The binder covered a patch on a Lactococcus prophage protein where a helix, a strand and neighbouring loops presented aromatic side chains among charged ones, several of them glutamates. All structures and binding effects here came from computation, not measurement.

Target: MQAKYRGQLVEVWKISHRPIRETWVRHAFEQERLSWNEWNKNVLNFESISGDLALVGDFLIQKDGRRFHVVSRENVQRDLVFIDTEANYKIGN

Starting nanobody: EVQLQASGGGLVQPGGSLRLSCAASGISVSDYIMSWYRQAPGKQREVVATITRLGRIIYQDSVEGRFTISRDMAKNTVYLQMNSLKPEDTAVYFCNARDVFTPDDQYWGQGTQVTVSS

Structure prediction before any mutation:
Amino acid sequence: MQAKYRGQLVEVWKISHRPIRETWVRHAFEQERLSWNEWNKNVLNFESISGDLALVGDFLIQKDGRRFHVVSRENVQRDLVFIDTEANYKIGN
Amino acid sequence: EVQLQASGGGLVQPGGSLRLSCAASGISVSDYIMSWYRQAPGKQREVVATITRLGRIIYQDSVEGRFTISRDMAKNTVYLQMNSLKPEDTAVYFCNARDVFTPDDQYWGQGTQVTVSS
């Protein structure tokens, strides 16, 4: 799904254990740029400059196929504006 | 039908070595995250070693430097070489195949007993 992050269009994935529809996310797992932590399956390992923590329920974002960023569920309304073209996408879904 | 058949356990003295094998059928070991788990009596099952699809390897701290996970694609088999065995390594060892995307989609093999005792 897509949103604006600091005025820029980004791809967004709500981190979850549900089947992944987002092609860019599936490719990232296949390339092992994403993986589930071996000791805590609620933690997503990803390439991060700052060592940010990614948890199930947080939002993973990517701009132009570049590095990943995380927006916590607590900050999603502050930091993301979702683009809803006909879907009933809501924060927390 | 997916089957993971673990073998190679036994009784060894402290400092000894064993090699476990996990022969897979119904899946290719190259398509899954392959792991060895162990479970001691009265304890929770814990991951010991993992080899990813791309060949990246992760060890539990307590076995790093002593255990080596590997795989043979031609034989569709995953191995655990266990050196410098300690009594604390005594457990039933299980082979596991896990989906890359969905961590709960997994297959378990039957266990093989490893006993390290004088």

Numbering is sequential along each chain, not by an antibody scheme. Each round placed replacements in the best binder so far, called the parent.

Round 1. Honestly, F101L with T102E looked like a large step backward in predicted binding, leaving no reliable pose. In CDR3, F101 had packed against target I20, R26, F29 and E30 and made a backbone hydrogen bond to W36, while T102 only grazed target H17. Leucine may have underfilled the ring's site, though the new charge could also have contributed.

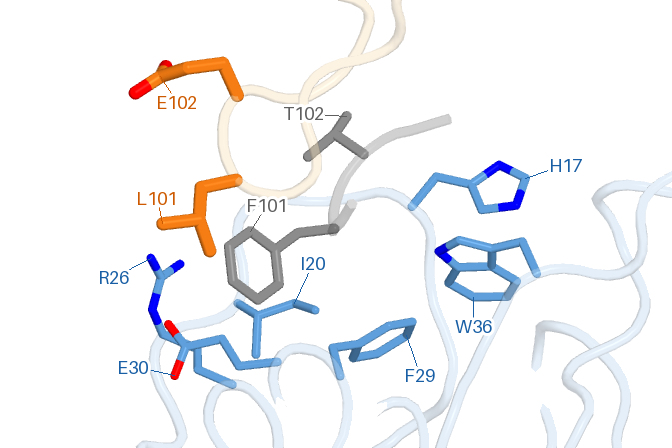
F101L and T102E on the parent's pose near target H17, I20, F29 and W36, with old side chains gray, new ones orange and target residues blue. Dashes in these pictures mark polar contacts in a single prediction; some don't hold up in repeat predictions, and the text doesn't count them.

Round 2. After R98P and F101W, predicted affinity was far lower, and the binder could not be placed with confidence. Proline removed the charge that had paired with target E38 and restricted the CDR3 backbone. Tryptophan, though aromatic, may have been too bulky for the phenylalanine site.

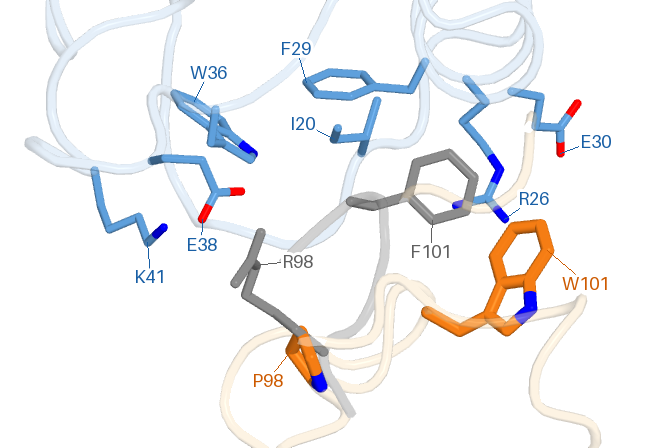
R98P and F101W on the parent's pose, with target I20, F29, W36 and E38.

Round 3. With I33L and T52I, binding was expected to fall sharply, and no dependable complex emerged. I33 in CDR1 had merely brushed target E38, but T52 in CDR2 had hydrogen-bonded to target E32. Isoleucine has no hydroxyl to offer that carboxylate, a plausible but unisolated cause.

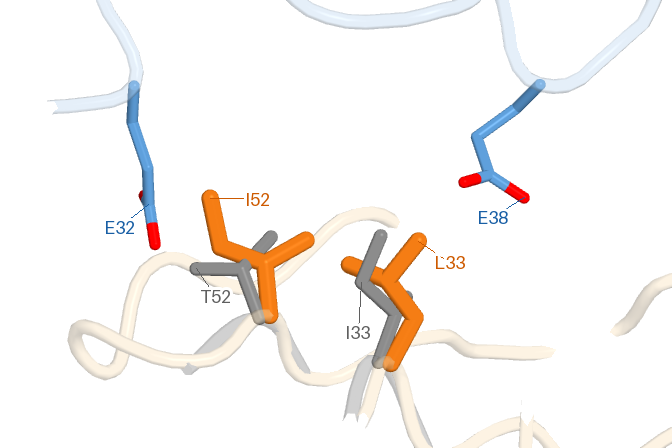
I33L and T52I on the parent's pose, with target E32 and E38.

Round 4. When it came to I58K, predicted binding stayed about where it was. This CDR2 position traded packing on target E38 and W39 for a salt bridge to E38, while binder T50 and R98 lost their bonds to that glutamate. The lysine apparently just displaced existing partners, and the starting design remained the parent.

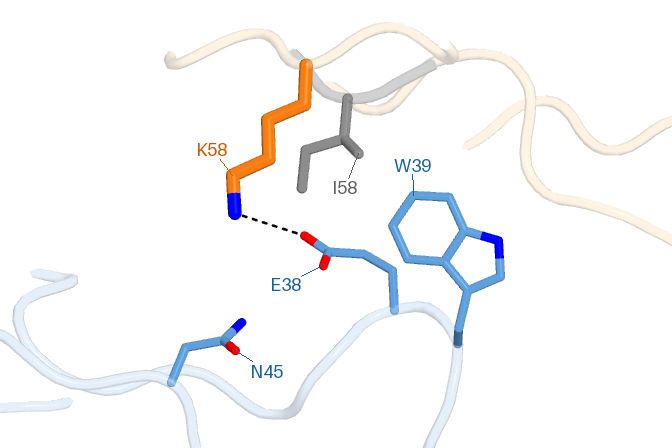
I58K with target E38, W39 and N45.

Round 5. Introduced into this binder, V100R improved predicted binding. Valine in CDR3 had rested on target F29, whereas arginine packed along target E30 and formed a salt bridge with it. Binder R53 gained a bridge to E30 too. Here the new positive charge seemed to add partners without evicting others, and the variant became the parent.

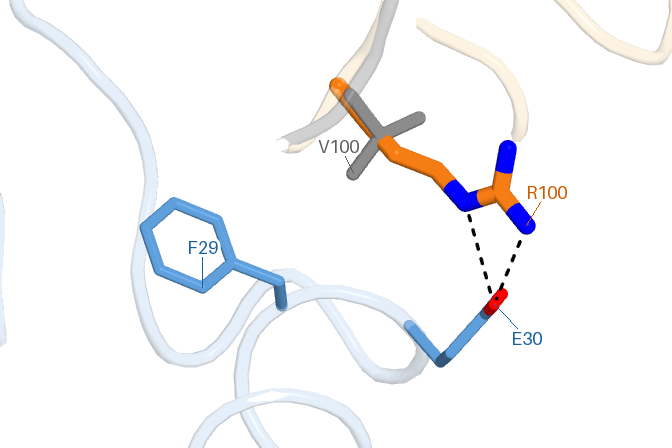
V100R with target F29 and E30.

Round 6. Note: I57L with T102N was expected to strengthen the complex. Position 57 in CDR2 had no lasting target contact either way, and N102 lightly touched target H17 and W36 where threonine had grazed H17. These contacts did little to explain the gain. Both replacements were carried forward.

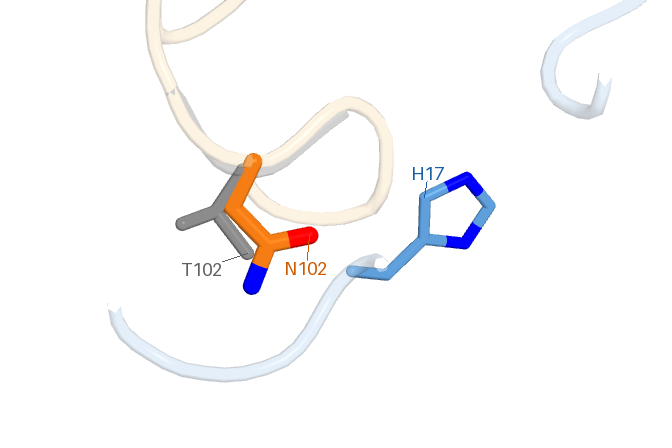
T102N beside target H17.

Round 7. L54H with D104L looked like a major setback for predicted binding, without a trustworthy pose. L54 in CDR2 had packed on target Q31 and E32, with a backbone hydrogen bond to E32, and D104 in CDR3 had formed a salt bridge with target K41. Both ends of the interface were altered, so neither replacement could be blamed alone.

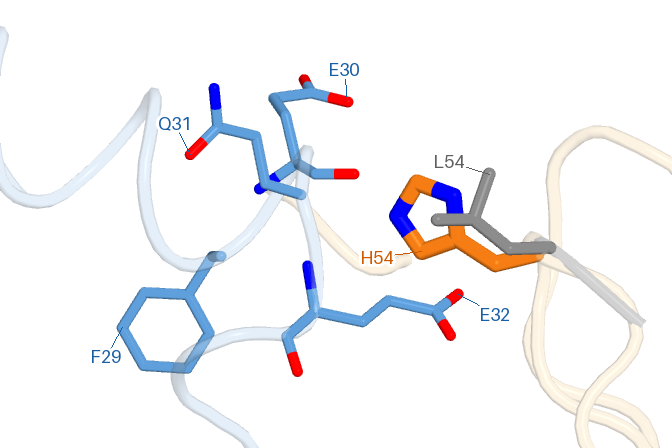
L54H on the parent's pose, with target F29, E30, Q31 and E32.

Round 8. After R53K and R100K, computed affinity was lower. Both lysines kept salt bridges to target E30, but position 53 lost its hydrogen bond to the E30 backbone, and binder R56 lost its bonds to target E32. Charge alone seemed insufficient, perhaps because arginine can donate hydrogen bonds in more directions than lysine.

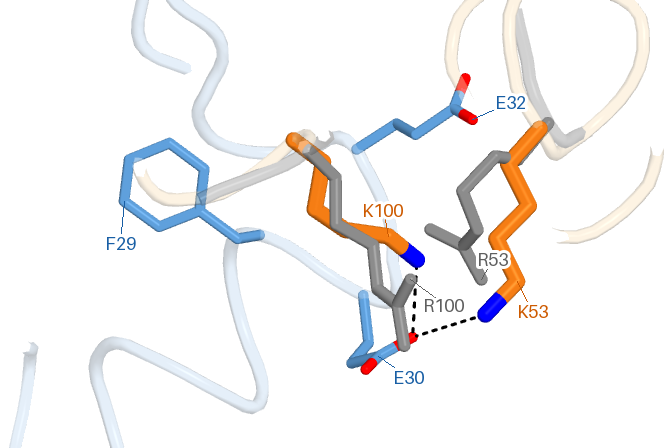
R53K and R100K with target F29, E30 and E32.

Round 9. Once D104Y and Q106E were included, binding was expected to increase. Y104 gave up the aspartate's salt bridge to target K41 and packed on target H17 and K41 instead. E106, at a CDR3 position previously without steady contact, took over the bridge. Binder R98 left target E38 and lay against K41, despite their like charges. The pair apparently added packing while keeping the lysine's charge matched, and it joined the parent.

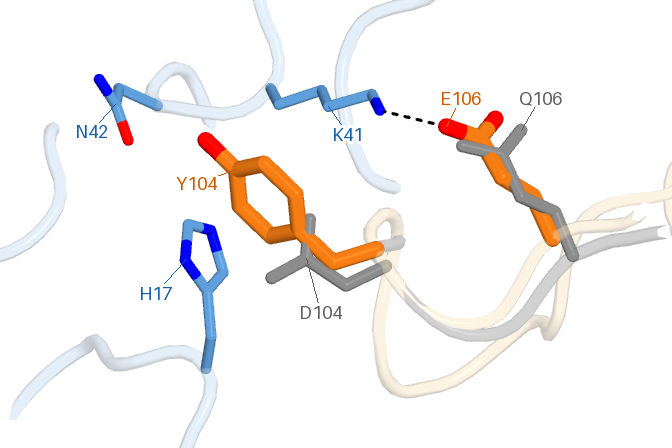
D104Y and Q106E with target H17, K41 and N42.

Round 10. As for R98H with F101T, predicted binding got much worse, and no pose was convincing. Histidine shortened the side chain lying against target K41. Threonine probably left much of the space between target I20, R26, F29 and E30 empty.

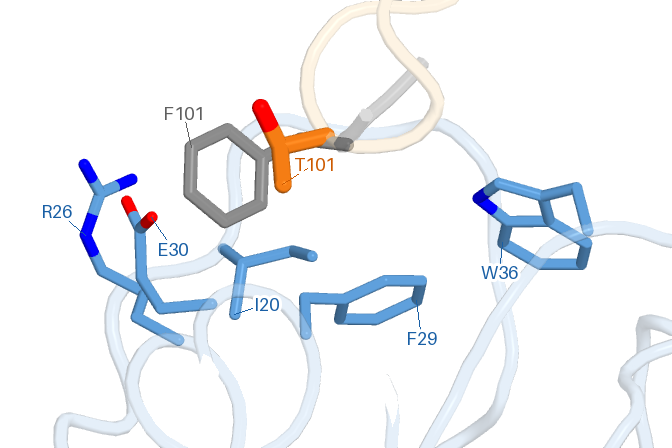
F101T on the parent's pose, with target I20, R26, F29, E30 and W36.

Round 11. Introduced together, L57P and N102T impaired predicted binding. In the current parent, N102 hydrogen-bonded to the backbone of target H17, whereas threonine only skimmed that area. Binder Y37 gained a hydrogen bond to target K41 and R98 regained target E38, but the E106 bridge and L54's packing on target Q31 disappeared. Proline made no steady contact, yet it may have distorted CDR2.

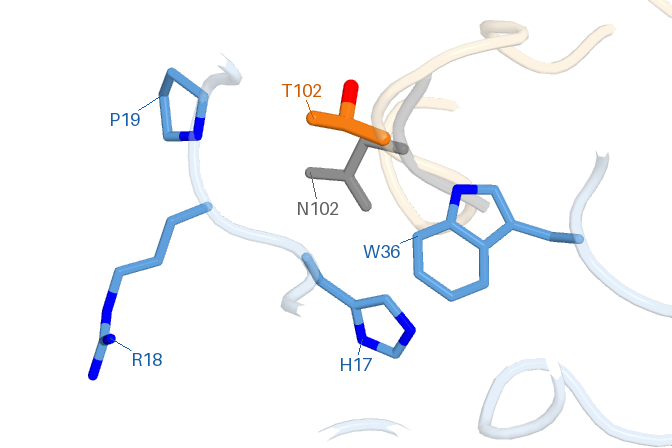
N102T with target H17, R18, P19 and W36.

Round 12. Note: R100K with N102Y was expected to leave binding about unchanged. Lysine preserved the packing and salt bridge at target E30. Tyrosine exchanged the H17 bond for packing on target P19 and I20 and a hydrogen bond to the I20 backbone, while binder R53 added a bridge to target E32. Both seemed tolerable, although opposing effects could have cancelled. The parent was retained.

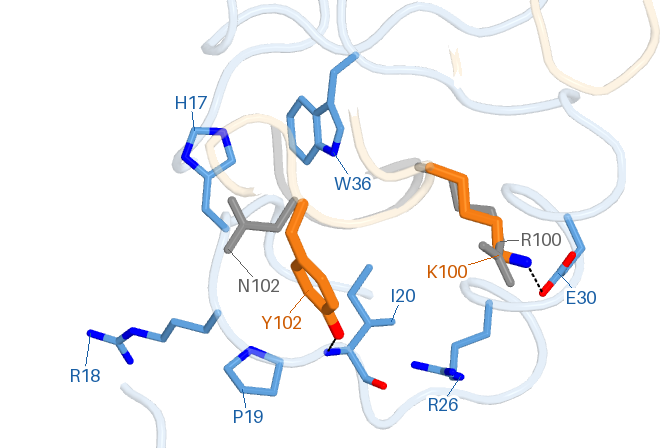
R100K and N102Y with target H17, P19, I20 and E30.

Round 13. Honestly, R100I with E106H looked like a step backward in modelled affinity. Isoleucine packed on target F29 and E30, but both R100's and R53's bridges to E30 were gone. H106 had no steady contact, forfeiting the bridge to target K41. Binder R98 returned to target E38, which apparently did not make up for the lost charge pairs.

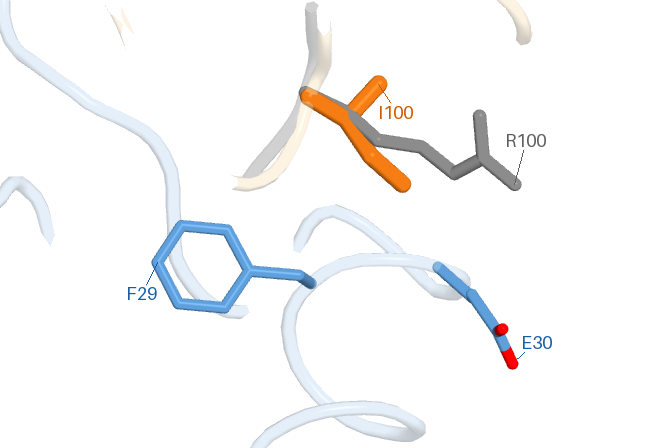
R100I with target F29 and E30.

Round 14. After F101H, predicted affinity was far lower, with no credible pose. Made alone, this replacement showed how much depended on position 101. A smaller, polar ring presumably could not reproduce phenylalanine's packing against target I20, F29 and their neighbours.

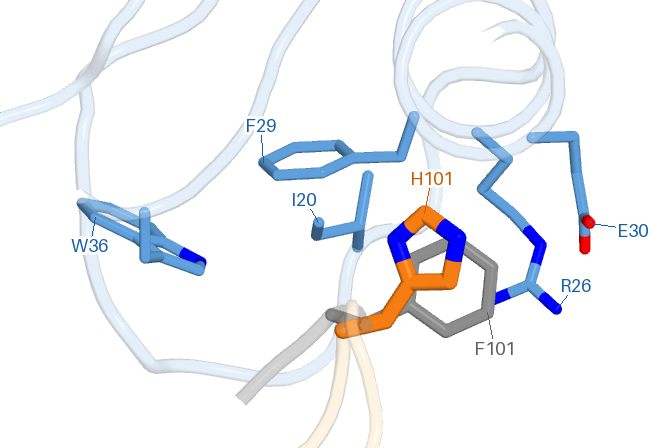
F101H on the parent's pose, with target I20, R26, F29, E30 and W36.

Round 15. With T52N, binding was expected to decrease relative to the parent. Asparagine packed on target E32 without making threonine's hydrogen bond. Binder R53 gained a bridge to E32, but L54 lost its backbone bond there and N102 lost its bond to target H17. Being polar was apparently not enough, and the position of the donor seemed to matter.

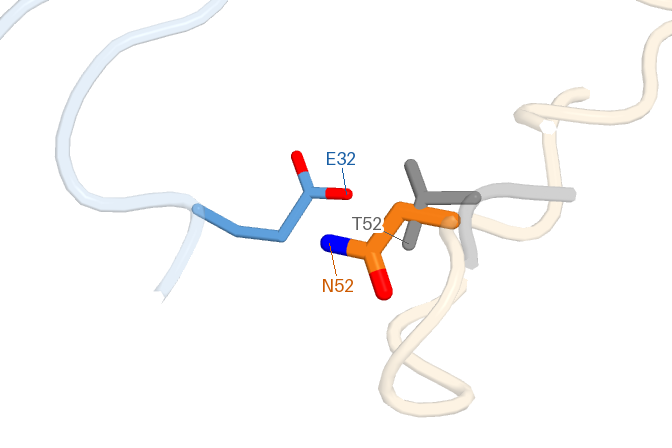
T52N beside target E32.

Round 16. When it came to T52S with P103F, predicted binding got far worse, and the pose became uncertain. P103 in CDR3 had nestled against target H17, W36 and K41, with a backbone hydrogen bond to K41. Phenylalanine may have crowded that site or loosened the loop. Serine kept a hydroxyl for target E32 but lacked threonine's methyl, and its share of the loss was unknown.

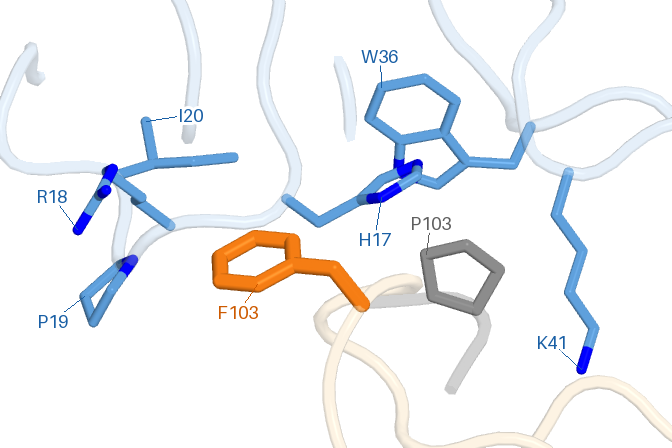
P103F on the parent's pose, with target H17, W36 and K41.

Round 17. Introduced into the parent, F101Q and E106Y severely impaired predicted binding, leaving no well-defined complex. Glutamine put a flexible polar chain in the phenyl ring's place, and tyrosine removed the charge that had paired with target K41.

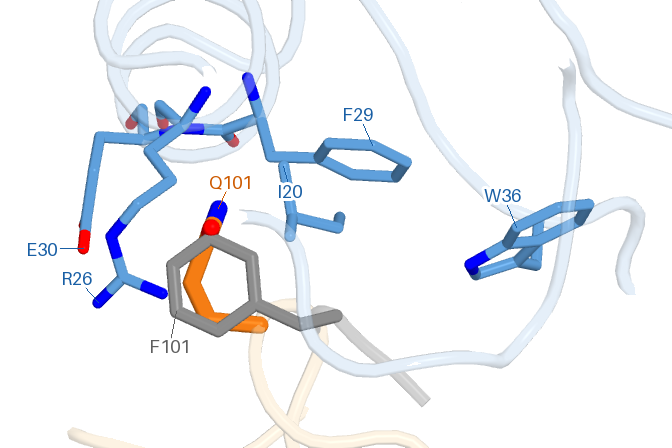
F101Q on the parent's pose, with target I20, R26, F29, E30 and W36.

The best design came from round 9 and carried I57L, V100R, T102N, D104Y and Q106E. It had a confidently modelled interface and was predicted to bind far better than the start.

Final nanobody: EVQLQASGGGLVQPGGSLRLSCAASGISVSDYIMSWYRQAPGKQREVVATITRLGRLIYQDSVEGRFTISRDMAKNTVYLQMNSLKPEDTAVYFCNARDRFNPYDEYWGQGTQVTVSS

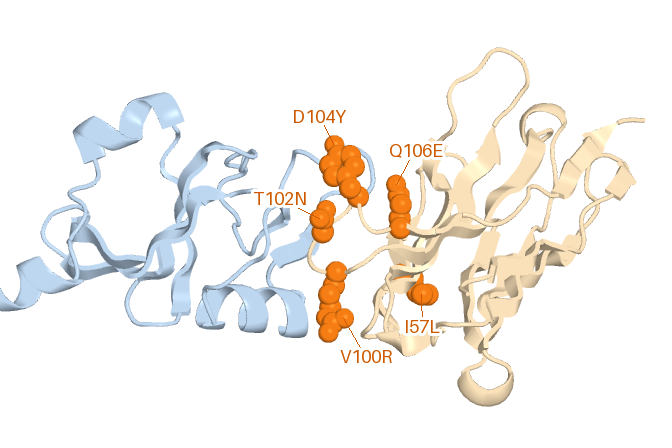
The final complex, with the target pale blue, the binder pale orange and side chains differing from the start as orange spheres.

Against this target, the predictions favored phenylalanine at binder position 101, set among target I20, R26, F29 and E30. Every variant lacking it fared far worse, though only histidine was tested alone. Target E30 was best served by positive side chains, with arginine at 53 and arginine or possibly lysine at 100. Around target E32, the models favored the T52 hydroxyl and the packing and backbone bond of L54.

Near target H17 and K41, the preferred combination was a compact P103, an aromatic Y104 and an acidic E106, with asparagine or possibly tyrosine at 102 reaching the target backbone. Binder V47, T50 and I58 covered the E38 and W39 patch, where an extra lysine brought no predicted gain. The results argued against replacing the phenyl ring, removing the hydroxyl at 52, or leaving target E30 and K41 without their charged partners.